# Mutating a minibinder against a CYTH domain-containing protein

The surface covered by the binder, on a CYTH domain-containing protein from a marine metagenome, comprised several β-strands with an adjoining helix and loops. The 68-residue minibinder met it mainly through its second and third helices. All structures and binding effects described here were computed, not measured.

Target sequence: MPLEIERKFLVTSYTYRDNAQSSQIMQVYLSVRDKMAIRVRIDGMQASLAIKSKLSERVNREYEYSIPLDEARSLMNLDNQLPFISKTRYMVENEGHTWEVDEFHADNVGLIIAEIELDDENETFKIPPWLGEEVTSDYRYLNSNLAVIPYTKWKNII

Starting design: DEEEEIRELEEYIDRRFEYLEKRPKDPDERSLISTASFLYERFQRAGLTRTQVRVIENLIKEIEERIR

This is the structural model for those sequences.
Amino acid sequence: MPLEIERKFLVTSYTYRDNAQSSQIMQVYLSVRDKMAIRVRIDGMQASLAIKSKLSERVNREYEYSIPLDEARSLMNLDNQLPFISKTRYMVENEGHTWEVDEFHADNVGLIIAEIELDDENETFKIPPWLGEEVTSDYRYLNSNLAVIPYTKWKNII
Amino acid sequence: DEEEEIRELEEYIDRRFEYLEKRPKDPDERSLISTASFLYERFQRAGLTRTQVRVIENLIKEIEERIR
Repeated sequence: MPLEIERKFLVTSYTYRDNAQSSQIMQVYLSVRDKMAIRVRIDGMQASLAIKSKLSERVNREYEYSIPLDEARSLMNLDNQLPFISKTRYMVENEGHTWEVDEFHADNVGLIIAEIELDDENETFKIPPWLGEEVTSDYRYLNSNLAVIPYTKWKNII
Repeated sequence: DEEEEIRELEEYIDRRFEYLEKRPKDPDERSLISTASFLYERFQRAGLTRTQVRVIENLIKEIEERIR
């Protein structure tokens, strides 16, 4: 079953970095239409292609495939104005759960989002000291939306 | 050879899309099929590879299992 259950939060401090490994992610969206996103991602020397859609606030349907790095680059170069995300991802352990804390760059600079993937929609977890407001249901924080309407363009609009 | 294999798989994929086109579809199924078709076109423009053919084949199988 290609389901992904996740919740998203803002963060209140940088203490998540203290013992975390990080990686550099560049990803491009081939399409962001009809509540479906097609994404090509390069993470270090590994590349993937994903098709993702939201089924509910916390649940996504995701098909993800490893692809050769050169094929990812070719797909990214099909169009020179494709929406993109550049971010540094920290893998953070907290009391039995692994968090992905993304520090966004480029037009999304200043944004940090913590994500946790769960086995069950009602799974509980310990609150890390750096965890802030939950934004799971706020579509503006979707990576596919941030690639098209960057954080710096809307962060001060009420 | 590899080029012949890709052509044969491409013909298989074309037939599966034709089959899906003829089936009754709800909006989510139409969106998945449209997405798969869009991706296939992009792969063909980039120079279709064996990996990309397998991605499309897998997507088609997932769609078929959903509508079955």

Each mutant was built on the best design so far and compared with it. Residues are the binder's unless assigned to the target.

## 1. D28E+L39H+V55R

D28 formed a salt bridge with target R61, L39 lay against target I38, L49 and I51, and V55 touched target Y65. Predicted affinity was far lower, and no reliable binding mode emerged. Polar side chains probably suited these hydrophobic contacts poorly.

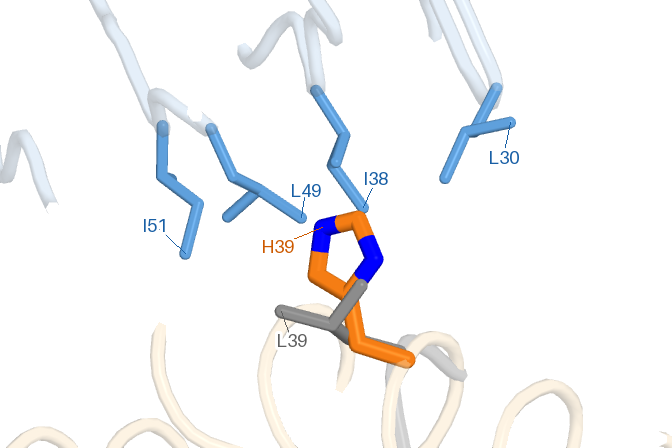
L39H overlaid on the earlier pose near target I38, L49 and I51, with the old side chain gray, the new one orange and target residues blue. In every panel, a dashed line is a polar contact in that particular model; the description keeps to bonds found in a majority of the models.

## 2. F38E+F43L+T51S

F38 rested on target L30, S31 and I38, F43 on target L49 and L75, and T51 on target I67 and P68. The modelled interface deteriorated sharply. E38 bonded to target S31 and R33, L43 kept only target L75, and S51 shifted to target E71. Lost hydrophobic packing may have outweighed the polar gains.

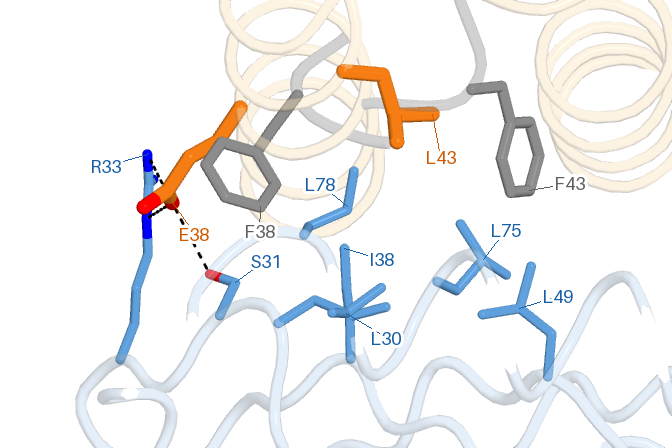
F38E and F43L with target S31, R33, I38, L49 and L75.

## 3. D28Y+R66D

D28 paired with target R61, whereas R66 placed a like charge beside it. Predicted affinity was much higher, and this mutant became the best design so far. Y28 packed against target M36, L55 and R61 and hydrogen-bonded to target S53 and R61, while D66 hydrogen-bonded to target Y63. Added aromatic packing and relief of repulsion were both plausible causes, but were never separated.

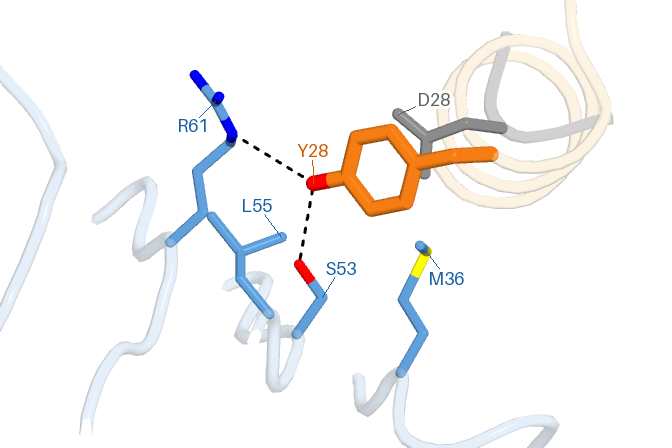
D28Y with target M36, S53, L55 and R61.

## 4. T51S+Q52E

T51 contacted target I67 and P68, and Q52 grazed target E71 and L75. The pair was expected to hurt badly, and the binder could not be placed with confidence. Repulsion between E52 and target E71 was a possible contributor.

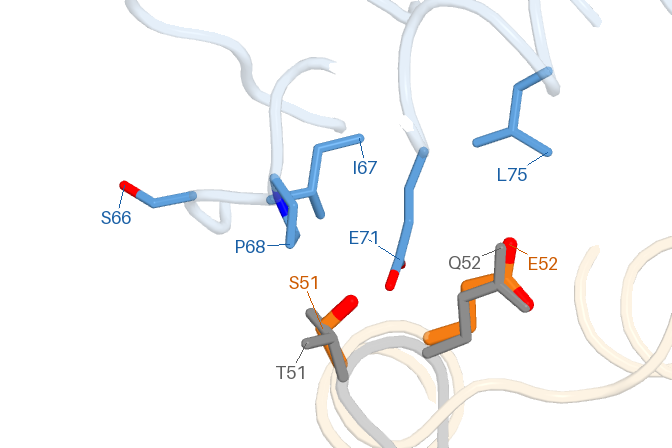
T51S and Q52E superposed on the earlier pose, near target I67, P68 and E71.

## 5. L32E+I63K

L32 lay on target M36 and Y63, and I63 shared that tyrosine. These mutations were predicted to impair binding severely, leaving no dependable pose. Both put charges into nonpolar contacts, where shedding water would probably be costly.

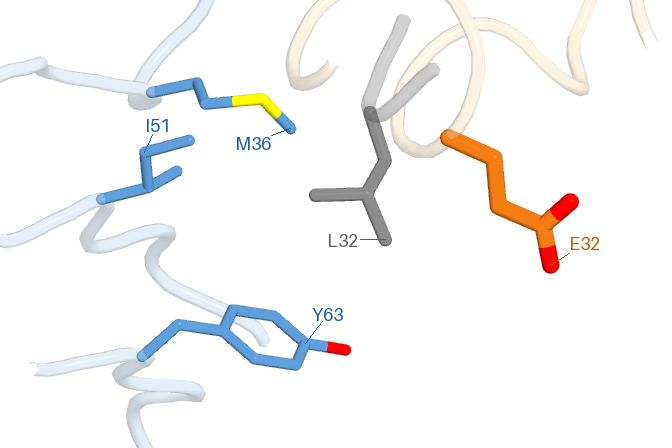
L32E overlaid on the earlier pose, beside target M36, I51 and Y63.

## 6. T35F+N58W

T35 sat against target I38 and I51, while N58 brushed target Y65. Predicted affinity fell steeply, and the placement became uncertain. The large rings may not have fitted, particularly in the space occupied by the small threonine.

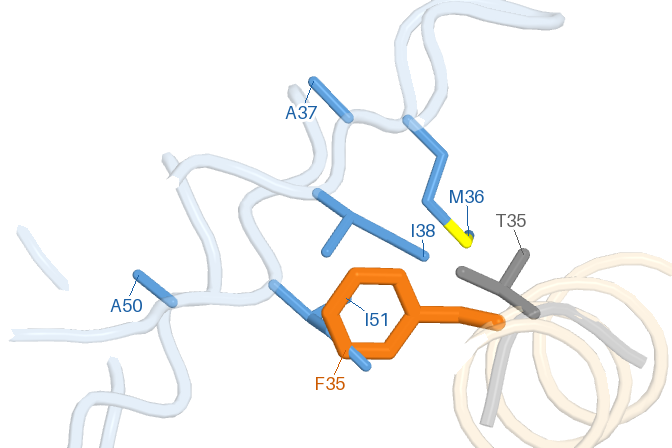
T35F superposed on the earlier pose, among target M36, I38 and I51.

## 7. F38E+Q52E+E62D

F38 touched target S31 and I38, Q52 skimmed target E71 and L75, and E62 contacted target Y63 and Y65. Predicted affinity was essentially unchanged, so the mutations were not kept. E38 gained a hydrogen bond to target S31 and a salt bridge with target R33, and D62 retained a hydrogen bond to target Y65. E52 neighboured target E71, so that repulsion alone seemed insufficient to explain mutant 4.

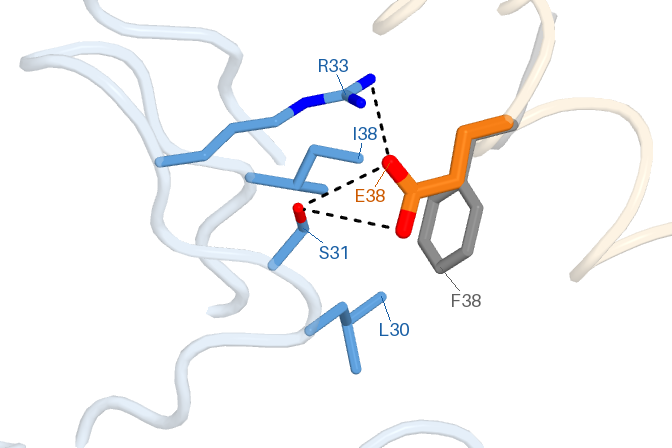
F38E with target L30, S31, R33 and I38.

## 8. L32F+A36Y+A46Y

L32 contacted target M36 and Y63, while A36 and A46 only just reached target I51 and L78, respectively. Binding was predicted to suffer greatly, and no credible complex formed. The added aromatic bulk probably crowded the second helix off the target.

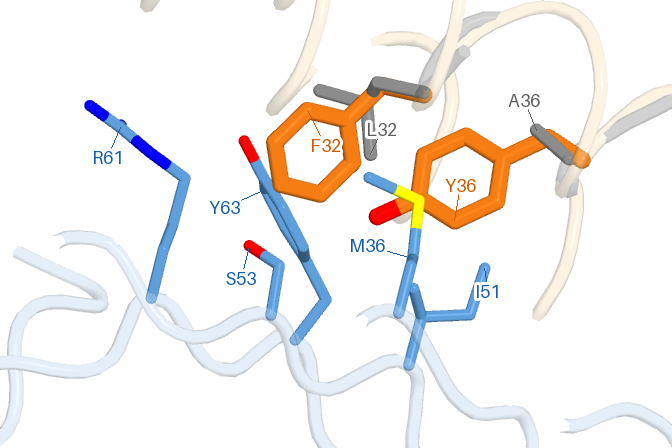
L32F and A36Y overlaid on the earlier pose, near target M36, I51 and Y63.

## 9. S31A+A36G+F43M

S31 touched target M36, A36 grazed target I51, and F43 lay against target L49 and L75. The modelled interface deteriorated markedly. The binder adopted a different pose, with A31 faintly touching target L75, M43 brushing target I51 and Y65, and G36 lacking a stable partner. Glycine may have loosened the helix.

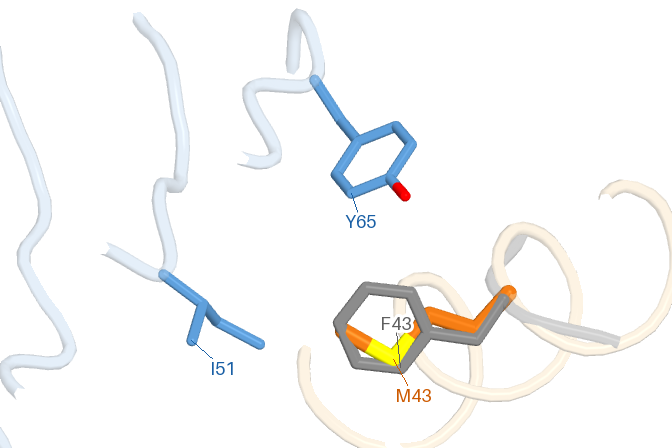
F43M with target I51 and Y65, the old binder superposed on the new pose.

## 10. R42I+T51S

R42 leaned on target L78, and T51 on target I67 and P68. The pair was expected neither to help nor to hurt, and was dropped. I42 moved to target L30, S51 touched target P68 and hydrogen-bonded to target E71, and F38 lost target I38. Gains and losses apparently balanced.

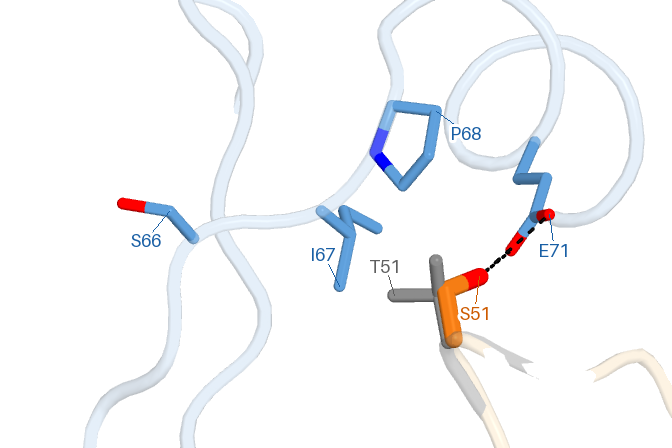
T51S with target I67, P68 and E71.

## 11. F43L+T51S+E57K

F43 contacted target L49 and L75, T51 contacted target I67 and P68, and E57 had no consistent partner. The combination was predicted to improve binding and became the best design so far. L43 retained target L75, S51 retained target P68, and K57 stayed unengaged. Q52 gained a hydrogen bond to target E71, which may have helped, though no single mutation could be credited.

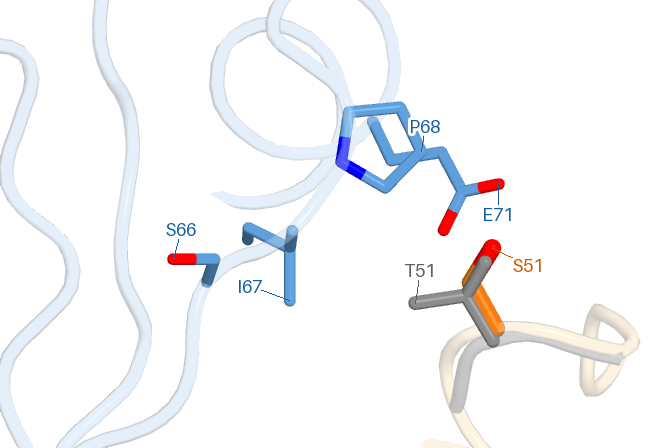
T51S beside target S66, I67, P68 and E71.

## 12. L32I+S51M+N58I

L32 packed against target M36 and Y63, S51 against target P68, and N58 against target Y65. Predicted affinity dropped heavily, with no trustworthy pose. Hydrophobicity alone seemed inadequate: β-branched isoleucine or the longer methionine may have had the wrong shape.

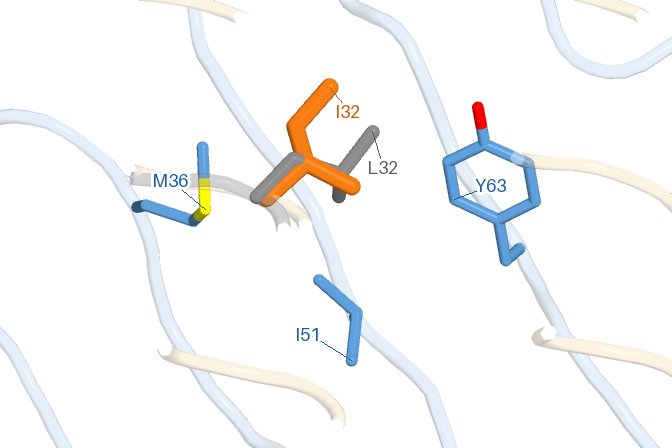
L32I overlaid on the earlier pose, near target M36, I51 and Y63.

## 13. L43M+S51N+D66E

L43 touched target L75 and S51 touched target P68. By this stage D66 formed a salt bridge with target R61 besides its hydrogen bond to target Y63. The mutations were expected to hurt considerably, and the binding mode was unresolved. Each lengthened a side chain, perhaps disturbing a close fit.

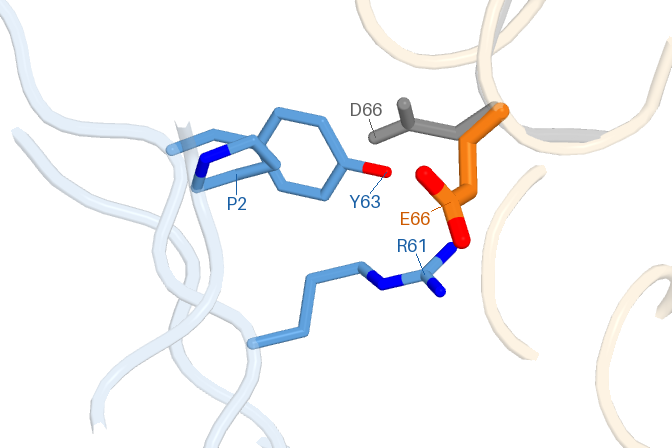
D66E superposed on the earlier pose, with target P2, R61 and Y63.

## 14. L32I+L59K+D66N

L32 met target M36 and Y63, L59 nestled among target I51, Y63 and Y65, and D66 bonded to target R61 and Y63. Predicted affinity was much lower, and no convincing pose remained. Lysine probably brought charge into a hydrophobic pocket, while asparagine could not sustain the salt bridge.

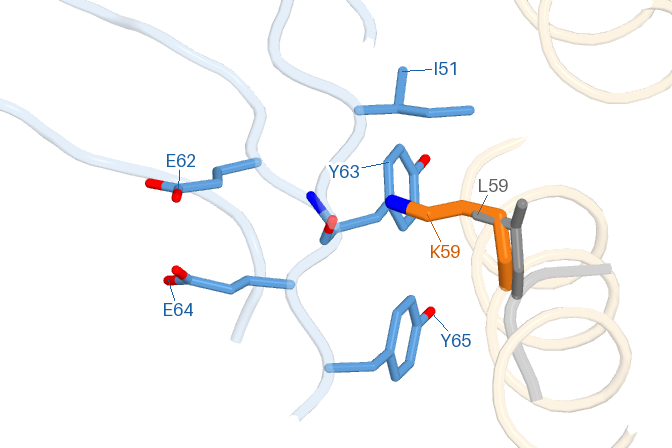
L59K overlaid on the earlier pose, among target I51, Y63 and Y65.

## 15. F38E+E62D

F38 rested on target S31 and I38, and E62 on target Y63 and Y65. The modelled interface was about as good as before, and neither mutation was retained. E38 again bonded to target S31 and R33, this time also touching target I38, and D62 kept the hydrogen bond to target Y65. Since L43 and S51 were present here too, the contacts did not readily explain mutant 2.

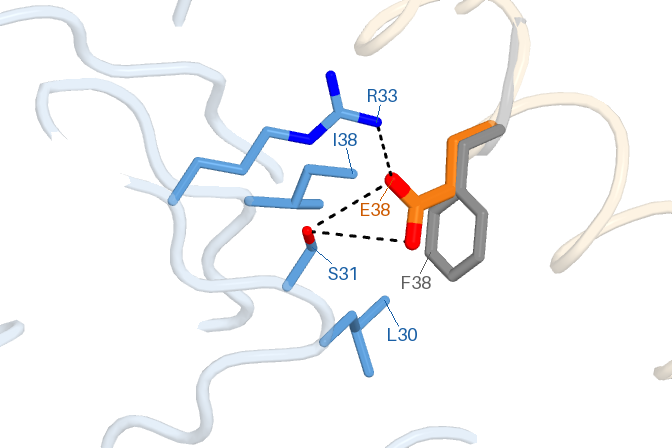
F38E among target L30, S31, R33 and I38.

## 16. R42I+N58K

R42 contacted target L78, and N58 contacted target Y65. Together the mutations were predicted to impair binding strongly. I42 switched to target L30, as in the neutral mutant 10, which cast suspicion on lysine. However, K58 still touched target Y65, so the contacts left the loss unexplained.

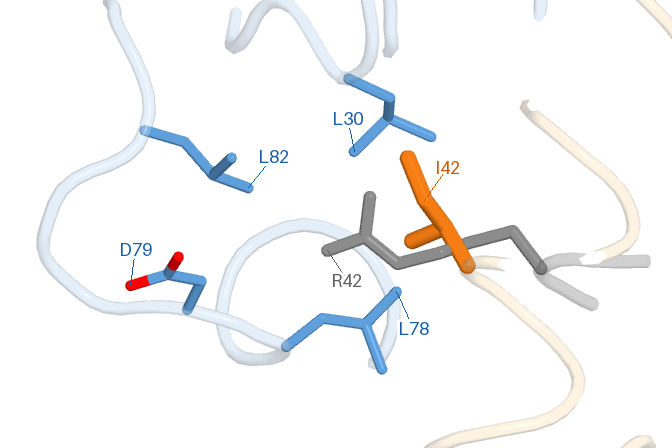
R42I with target L30, L78, D79 and L82.

## What the predictions favored

The overall best design was mutant 11, carrying D28Y+F43L+T51S+E57K+R66D. Its interface was modelled confidently, and its predicted affinity was far higher than the starting design's.

Final design: DEEEEIRELEEYIDRRFEYLEKRPKDPYERSLISTASFLYERLQRAGLTRSQVRVIKNLIKEIEEDIR

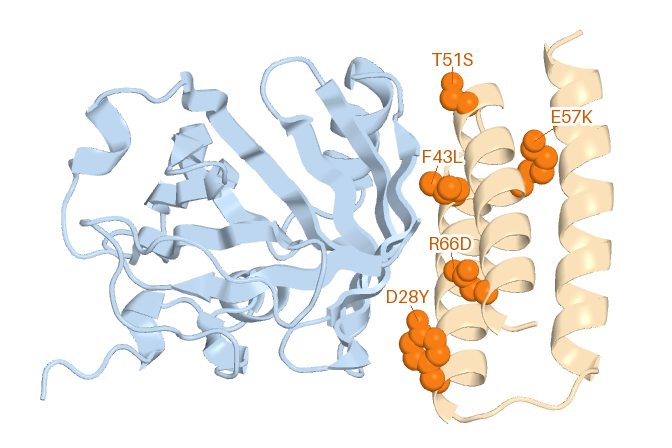
The final complex, with the target pale blue, the binder pale orange and the mutated side chains as orange spheres.

The predictions favored a snug, mostly nonpolar centre: L32, the small T35, L39, V55, L59 and I63 covering target M36, I38, L49, I51, Y63 and Y65, with L43 against target L75. Around it, they favored an aromatic hydrogen-bonding residue at position 28, a short acid at 66 facing target R61, an acid at 62 beside target Y65, a small hydroxyl-bearing residue at 51, and neutral polar T49 and Q52 near target E71.

Positions 38 and 42 accepted different chemistry in some combinations, without predicted gain. Every mutant that replaced L32 or N58 fared much worse in the models, although always alongside other mutations. The predictions argued chiefly against charges in the hydrophobic centre, bulky rings at positions 35, 36 and 46, and a positive charge facing target R61.